# Reshaping an antibody Fv against a Seleniivibrio gamma-glutamylcyclotransferase family protein

Target sequence: MKKIFVYGSLMSGLDTDGNMNGAKLVHADCRTLHKYAMYIYEDYPFIFEGRSNYQIKGELYEVPADVLKHLDAYEGDFYFRKLAEIECGEETVSAFVYFGRGHFFGMKEVKGGDYRAFRGKDGN

Starting Fv: VH: QVQLVESGGGVVQPGRSLRLSCAASGFTVSKYDMHWVRQAPGKGLEWVAVIKHEFDLEYYTDSVKGRFTISRDNSKNTLYLQMNTLRAEDTAVYYCARGPNRETDDYPHGMDVWGKGTTVTVSS VL: DIQMTQSPSSLSASVGDRVTITCRASQSILLLLNWYQQKPGKAPKLLIYAASYLQSGVPSRFSGSGSGTDFTLTISSLQPEDFATYYCQQNFRLPYTFGGGTKVEIK

The predicted pose of the binder on its target:
Amino acid sequence: MKKIFVYGSLMSGLDTDGNMNGAKLVHADCRTLHKYAMYIYEDYPFIFEGRSNYQIKGELYEVPADVLKHLDAYEGDFYFRKLAEIECGEETVSAFVYFGRGHFFGMKEVKGGDYRAFRGKDGN
Amino acid sequence: QVQLVESGGGVVQPGRSLRLSCAASGFTVSKYDMHWVRQAPGKGLEWVAVIKHEFDLEYYTDSVKGRFTISRDNSKNTLYLQMNTLRAEDTAVYYCARGPNRETDDYPHGMDVWGKGTTVTVSS
Amino acid sequence: DIQMTQSPSSLSASVGDRVTITCRASQSILLLLNWYQQKPGKAPKLLIYAASYLQSGVPSRFSGSGSGTDFTLTISSLQPEDFATYYCQQNFRLPYTFGGGTKVEIK
């Protein structure tokens, strides 16, 4: 089992394709310890190192090896995975996070780093 | 000078095995996704396999699953393709190719370095 | 798996012509589309990555455009050395499938 922090379409209630089937939700209300920037392209959110704007809000999961392999295939070359520190209540844990590669022209910033809240506002 | 050199091709009967080698120079294989791509005579390119970061993440095209195994030996800076239970439709030129660096957030380059290829012919 | 449909399968053009090749994905691949050139008897060569970014050393007459499902490779003024087959490939999700290729012949 590996720990993974998700902040986009893989979060609970948003994973309509079942990519997180077999994963265990550990904490639903977490954030990255360090600050990043979140952008969106065609409904896919990405966080990038190199800008320290806000903590990224998301969820902490434990995933078996086969689910992690599926997620890496699902994310393809657009993302890369590395460890980051995640605050969950009073605890800080290391978890894998998918970071975006490069900076595509015309990406919209999701200010505040809260994709779920962003999705809710756009639904109206 | 960045280079990939394939070897191990040949003429074999159906049902037999071959192991292809791809020697890399000018870069460290373990820092990159590494691919095999094949091209049947007179046909287009077909992606075959990749070995991604942590070397235990391997993906294959459907037609070779269970028969081919991609691997690497970091001490020899060499990529391998073990091809078992070969079939006539596996006849092709086999290329090794370098994918994106797994440790950077640069734009998701395609396969930017290719070997010259090695020919596998499977016939009775 | 994501299917990549490339057209035309072949074309003939004169030196100086503008050549356009299209590639369509069976689902959105965002900008994760690469273009390769392959000359007879040679390995493929990366021309364009992320739909529109030119690989180092590639002449500026090559350009790429598109996003989502529809992509275009353009050669603004065809040169004799551009006789080759061109392939698109997606690297958005595994398996990283290629298009069927477009053979460009110089008249």

The site on this gamma-glutamylcyclotransferase family protein centred on a loop carrying Gly76, Asp77 and Phe78. Around it lay helical residues from Lys69 to Tyr74, the strand residues Tyr41 and Tyr44, and a loop spanning Arg101 to Phe104.

Antibody residues are marked HC (heavy chain) or LC (light chain) and numbered sequentially along each chain; unmarked residues belong to the target. All structures and binding changes were computed, not measured. Each trial modified the template, the best design so far, and only improvements were carried forward.

## Trial 1: HC p.Pro108Thr

Engineered into the template, HC p.Pro108Thr was predicted to loosen binding. This CDR-H3 proline had rested against Asp77, Arg101 and Phe104, whereas threonine only grazed Arg101. The backbone hydrogen bond from HC Asn101 to Arg101 also disappeared, suggesting that the rigid ring helped shape the loop.

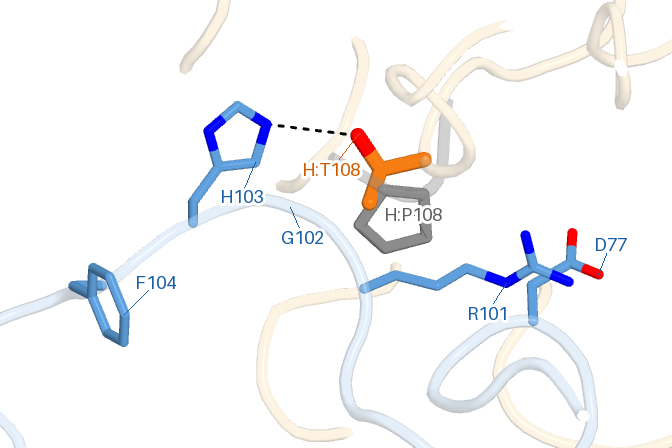
HC p.Pro108Thr, with the old side chain gray, the new one orange, and target residues including Asp77, Arg101 and Phe104 blue. The close-ups each come from a single predicted structure, whose polar contacts are dashed; some don't hold up in repeat predictions, and the text doesn't count them.

## Trial 2: LC p.Arg93Glu

Relative to the template, LC p.Arg93Glu made the modelled interaction weaker. The CDR-L3 arginine had hydrogen-bonded to Tyr44 and to both the side chain and backbone of Tyr74. Glutamate kept only the packing against Tyr74, plausibly because a carboxylate cannot replace arginine as a hydrogen-bond donor.

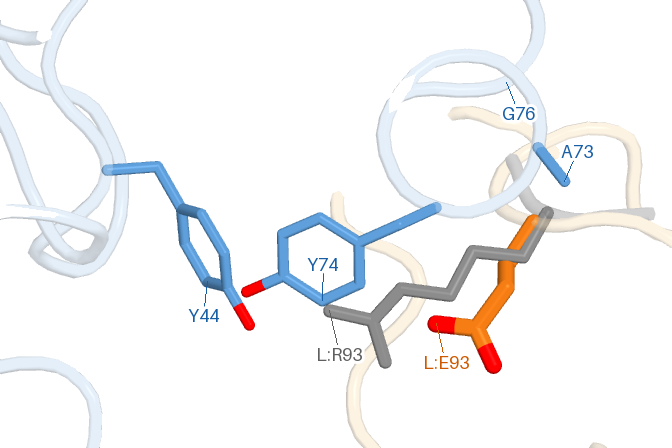
LC p.Arg93Glu beside Tyr44 and Tyr74.

## Trial 3: LC p.Leu30Phe/p.Arg93Tyr

With LC p.Leu30Phe/p.Arg93Tyr in place, the target was expected to be held much more weakly. In CDR-L1, phenylalanine reached Met107 but gave up leucine's contacts with Glu42 and Tyr44. The new tyrosine lay against Tyr74 without arginine's hydrogen bonds. Either change could have contributed.

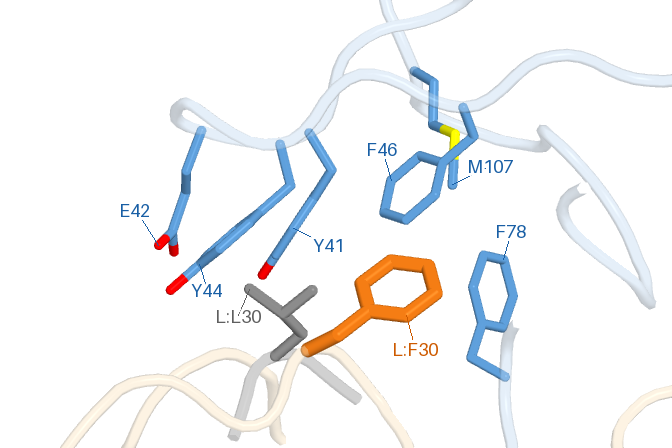
LC p.Leu30Phe among Tyr41, Glu42, Tyr44, Phe78 and Met107.

## Trial 4: LC p.Asn91Leu

Introduced into the template, LC p.Asn91Leu loosened predicted binding. Leucine preserved this CDR-L3 position's backbone hydrogen bond with Asp77 but lost asparagine's side-chain bond and packing. A polar amide probably suited that acid better, and new salt bridges from the heavy chain did not compensate.

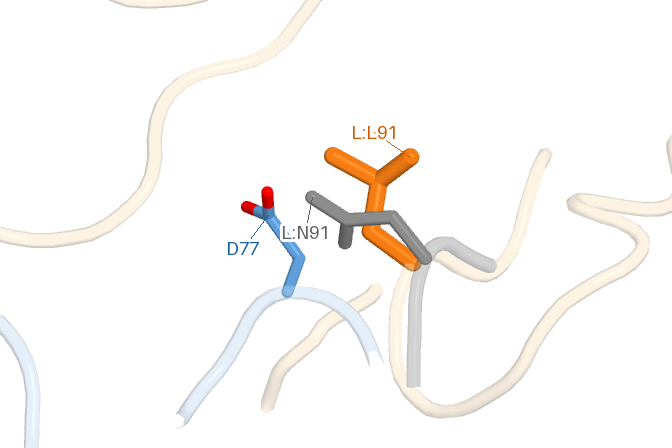
LC p.Asn91Leu next to Asp77.

## Trial 5: HC p.Arg102Tyr/p.Pro108Tyr

Compared with the template, HC p.Arg102Tyr/p.Pro108Tyr made the computed interaction far weaker. The arginine had sat near the like-charged Arg101, while the proline had touched both target loops. Neither tyrosine could be placed reliably, so contacts could not explain the result.

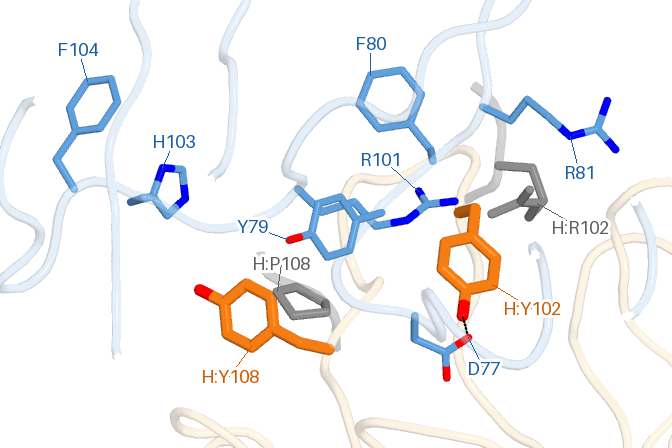
HC p.Arg102Tyr/p.Pro108Tyr with Asp77, Phe80, Arg101 and Phe104.

## Trial 6: HC p.Tyr107Leu

With HC p.Tyr107Leu in place, the target was expected to be held more tightly, and this design became the template. Leucine kept CDR-H3 against Gly102 and Phe104, although tyrosine's packing and hydrogen bond to His103 were lost. Elsewhere, LC Phe92 gained contact with Phe78. A smaller hydrophobic side chain may have fitted better, but the contacts did not clearly account for the gain.

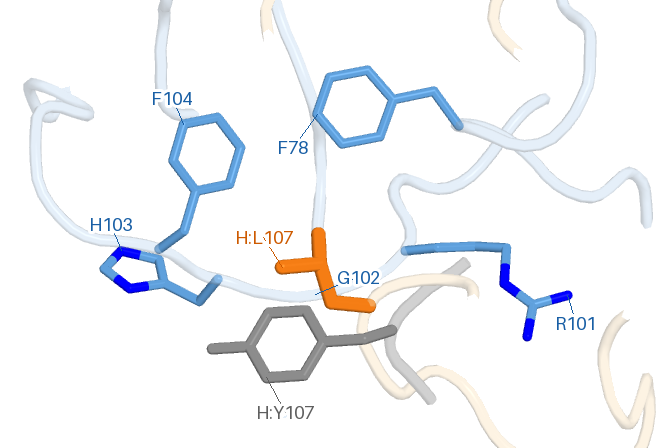
HC p.Tyr107Leu beside Gly102, His103 and Phe104.

## Trial 7: HC p.Leu107Glu

Built into the new template, HC p.Leu107Glu was predicted to loosen binding. Glutamate still touched Gly102 but no longer Phe104. A charged group was presumably a poorer neighbour for that aromatic ring than leucine.

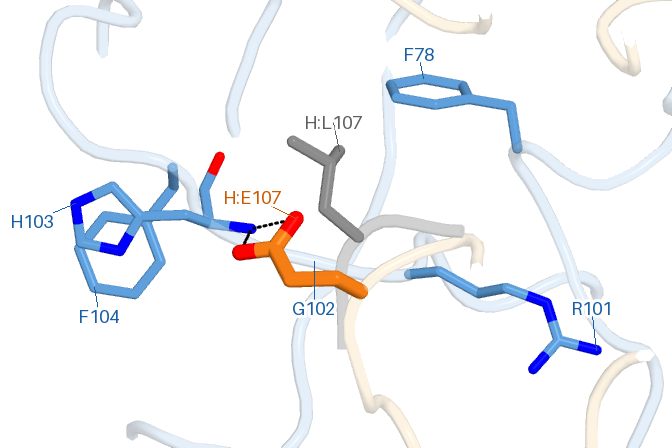
HC p.Leu107Glu near Gly102 and Phe104.

## Trial 8: HC p.Asp105Glu

Relative to the template, HC p.Asp105Glu made the modelled interaction neither stronger nor weaker, so aspartate stayed. The longer CDR-H3 residue retained its contacts with Phe80 and Gly102, reached Phe48 and hydrogen-bonded to the Glu49 backbone. It also approached the negative charge of Glu49, which may have cancelled those gains.

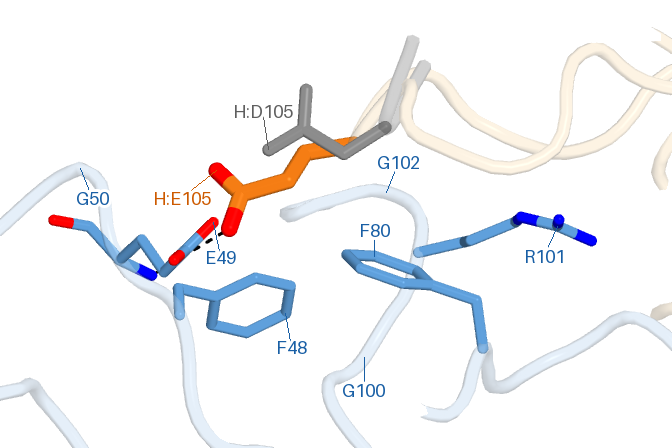
HC p.Asp105Glu with Phe48, Glu49, Phe80 and Gly102.

## Trial 9: LC p.Ser28Ala/p.Arg93Val

Adopting LC p.Ser28Ala/p.Arg93Val was expected to weaken the hold on the target greatly. Alanine lacked the hydroxyl through which the CDR-L1 serine had bonded to Glu42. Valine touched Tyr74 but made no bond to its backbone. The costs of these polar losses could not be separated.

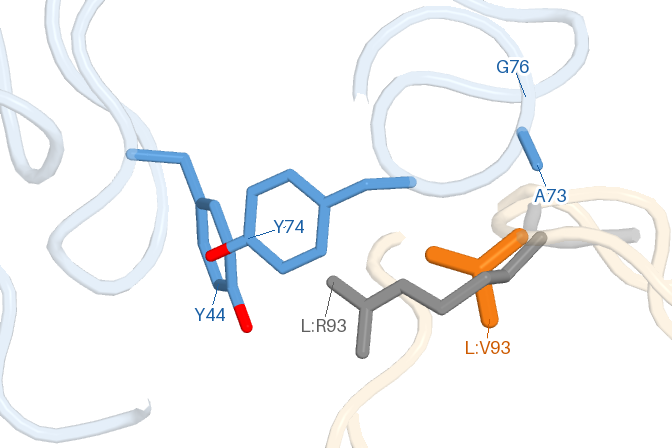
LC p.Arg93Val near Tyr44, Ala73 and Tyr74.

## Trial 10: LC p.Arg93Trp/p.Tyr96Gln

Engineered into the template, LC p.Arg93Trp/p.Tyr96Gln sharply loosened predicted binding. Tryptophan lay against Tyr44 and Tyr74 but lost the bond to the Tyr74 backbone. Glutamine still hydrogen-bonded to the Asp77 side chain, yet lacked tyrosine's bond to that residue's backbone and its packing over Gly76 and Asp77. Both CDR-L3 changes may have mattered.

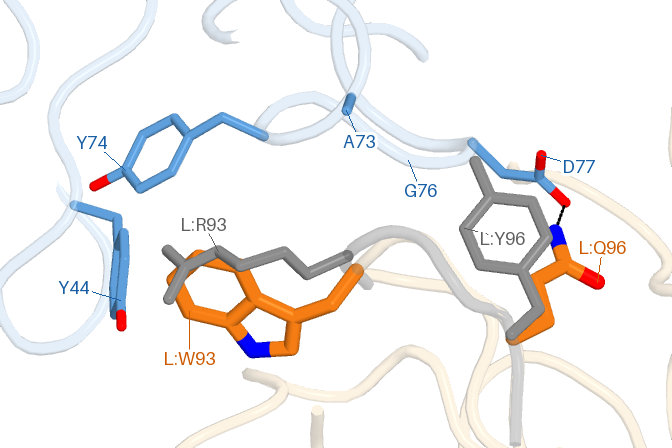
LC p.Arg93Trp/p.Tyr96Gln with Tyr44, Tyr74, Gly76 and Asp77.

## Trial 11: HC p.Glu58Asp/p.Arg102Gly

Compared with the template, HC p.Glu58Asp/p.Arg102Gly made the computed interaction stronger, and both substitutions were carried forward. In CDR-H2, aspartate kept the backbone hydrogen bond to Lys69 and added a salt bridge with it. In CDR-H3, glycine made no lasting contact but removed a positive charge near Arg101. Added attraction, reduced repulsion or both could have been responsible.

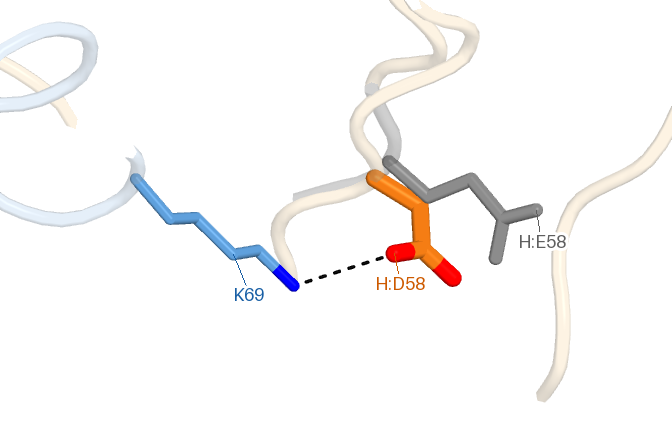
HC p.Glu58Asp next to Lys69.

## Trial 12: HC p.Asn101Tyr/LC p.Leu31Ala

With HC p.Asn101Tyr/LC p.Leu31Ala in place, the target was expected to be held far more weakly. HC positions 101 and 104 lost their backbone hydrogen bonds to Arg101 while HC Gly102 gained one, suggesting that CDR-H3 had shifted. In CDR-L1, alanine still met Phe104 but fell short of Phe78. Neither substitution was tested alone.

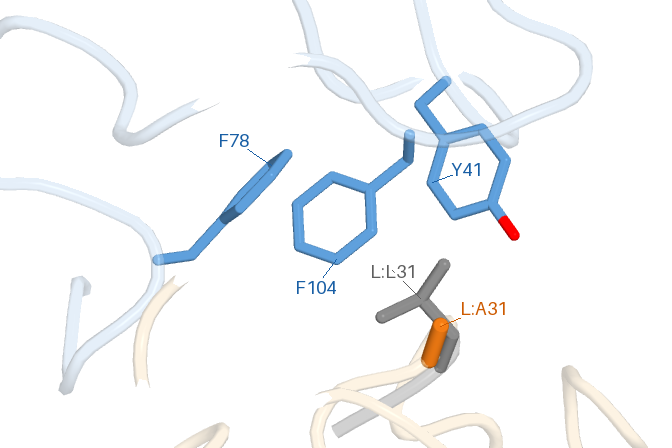
LC p.Leu31Ala among Tyr41, Phe78 and Phe104.

## Trial 13: LC p.Arg93Ile

Introduced into the template, LC p.Arg93Ile was predicted to loosen binding greatly. Isoleucine only brushed Ala73 and Tyr74, and LC Leu31 lost contact with Phe78 and Phe104. Like the earlier replacements here, it forfeited the hydrogen bond to the Tyr74 backbone, a likely reason why arginine was preferred.

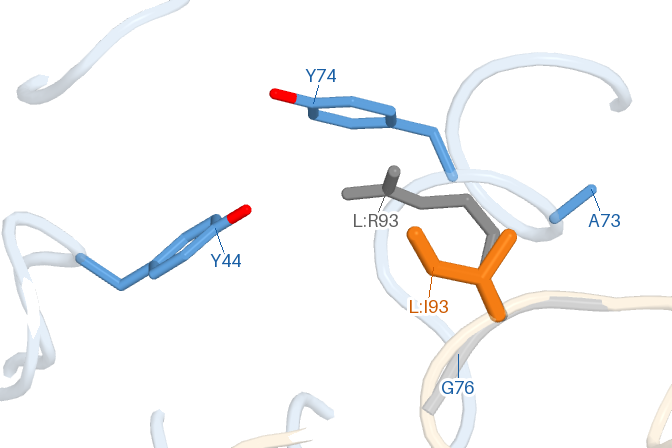
LC p.Arg93Ile beside Ala73 and Tyr74.

## Trial 14: HC p.Phe55Leu

Relative to the template, HC p.Phe55Leu made the modelled interaction weaker. The CDR-H2 phenylalanine had nestled against Arg81 and Phe96, whereas leucine made only glancing contact with Leu68 and Arg81. Hydrophobicity alone seemed insufficient without the ring's reach and flat face.

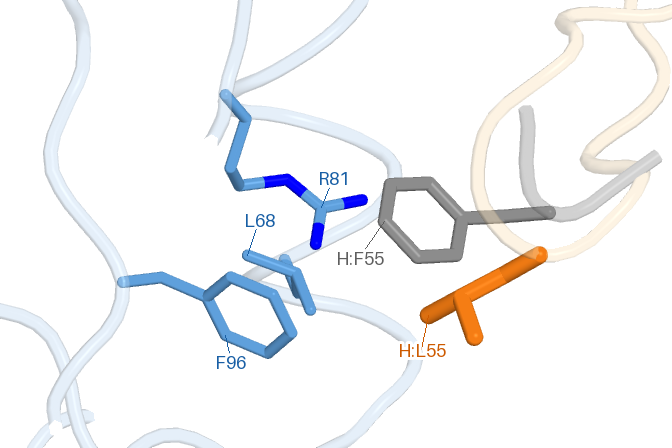
HC p.Phe55Leu with Leu68, Arg81 and Phe96.

## Trial 15: LC p.Phe92Lys

Adopting LC p.Phe92Lys was expected to leave the target much more loosely held. The CDR-L3 phenylalanine had contacted Tyr44 and Phe78; lysine kept only Tyr44, and LC Leu31 also lost Phe78. A flexible, charged side chain probably disrupted this aromatic cluster, outweighing the hydrogen bonds LC Arg93 regained.

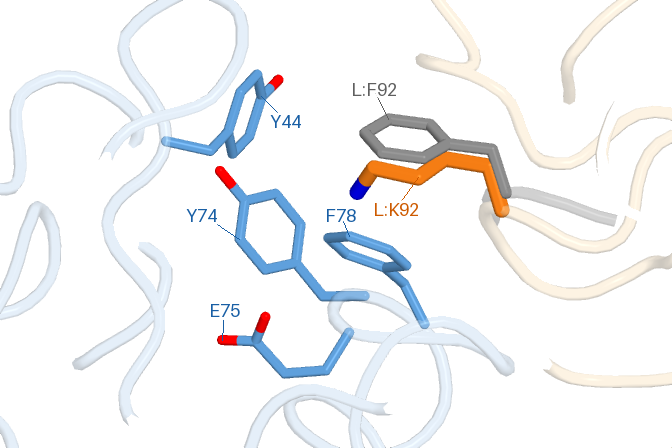
LC p.Phe92Lys among Tyr44, Tyr74 and Phe78.

## Trial 16: HC p.Tyr59Gln

Built into the template, HC p.Tyr59Gln loosened predicted binding. The CDR-H2 tyrosine had lain along Lys69 and Ala73 and hydrogen-bonded to the Lys69 backbone. Glutamine retained only the Ala73 contact, apparently too small to span that turn of helix.

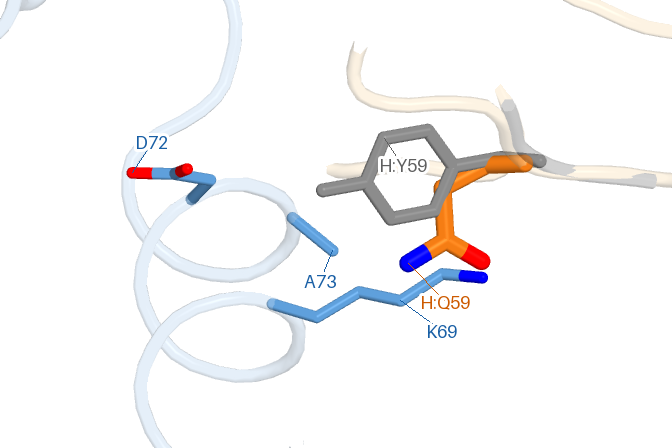
HC p.Tyr59Gln beside Lys69, Asp72 and Ala73.

## Trial 17: HC p.Asp58Ser

Compared with the template, HC p.Asp58Ser made the computed interaction weaker. Serine kept the backbone hydrogen bond to Lys69 but lost the salt bridge, and HC Leu57 no longer touched Lys69 or Asp72. This supported a role for the aspartate, without establishing its share of the gain in trial 11.

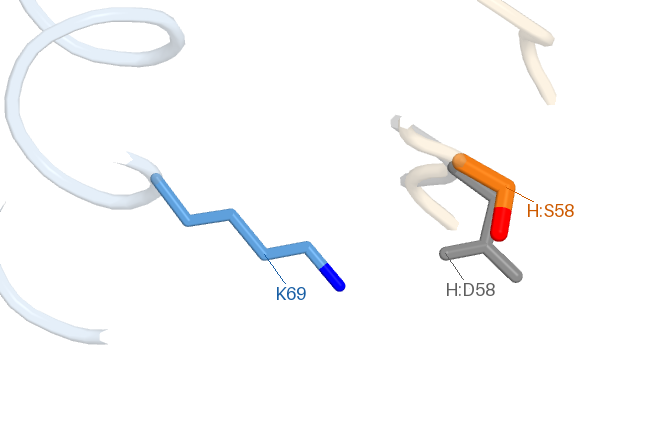
HC p.Asp58Ser next to Lys69.

## The final design and what the target wants

The best design came from trial 11 and carried HC p.Glu58Asp/p.Arg102Gly/p.Tyr107Leu with an unchanged light chain. It was predicted to bind far better than the starting Fv, and its interface was modelled with confidence.

Final Fv: VH: QVQLVESGGGVVQPGRSLRLSCAASGFTVSKYDMHWVRQAPGKGLEWVAVIKHEFDLDYYTDSVKGRFTISRDNSKNTLYLQMNTLRAEDTAVYYCARGPNGETDDLPHGMDVWGKGTTVTVSS VL: DIQMTQSPSSLSASVGDRVTITCRASQSILLLLNWYQQKPGKAPKLLIYAASYLQSGVPSRFSGSGSGTDFTLTISSLQPEDFATYYCQQNFRLPYTFGGGTKVEIK

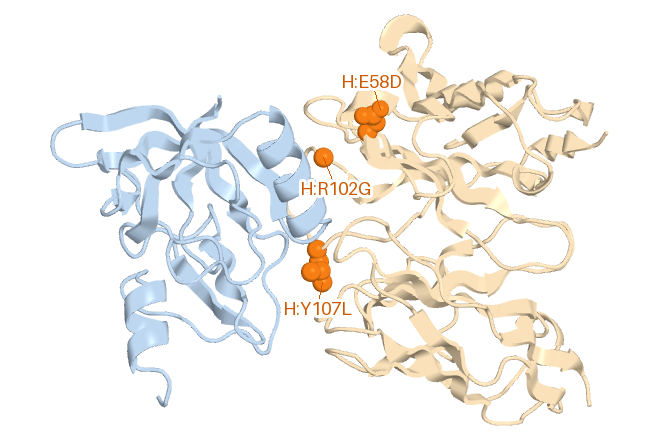
The final complex, with the target pale blue, the Fv pale orange and side chains that differ from the start as orange spheres.

The predictions favored polar partners for Asp77 and Tyr74, surrounded by hydrophobic packing. In the light chain, that meant an amide at LC Asn91, an aromatic ring at LC Phe92 and a long hydrogen-bond donor at LC Arg93. LC Ser28, LC Leu30, LC Leu31 and LC Tyr96 also looked worth keeping, although they were changed only in pairs.

In the heavy chain, the predictions favored rings at HC Phe55 and HC Tyr59, a short acid at HC 58 facing Lys69, leucine at HC 107 against Phe104, and proline at HC 108. Removing the positive charge at HC 102 may also have helped. They argued against placing charges on the contacts with Phe78 and Phe104, shrinking well-seated rings, or trading the CDR-L3 hydrogen bonds for hydrophobic bulk.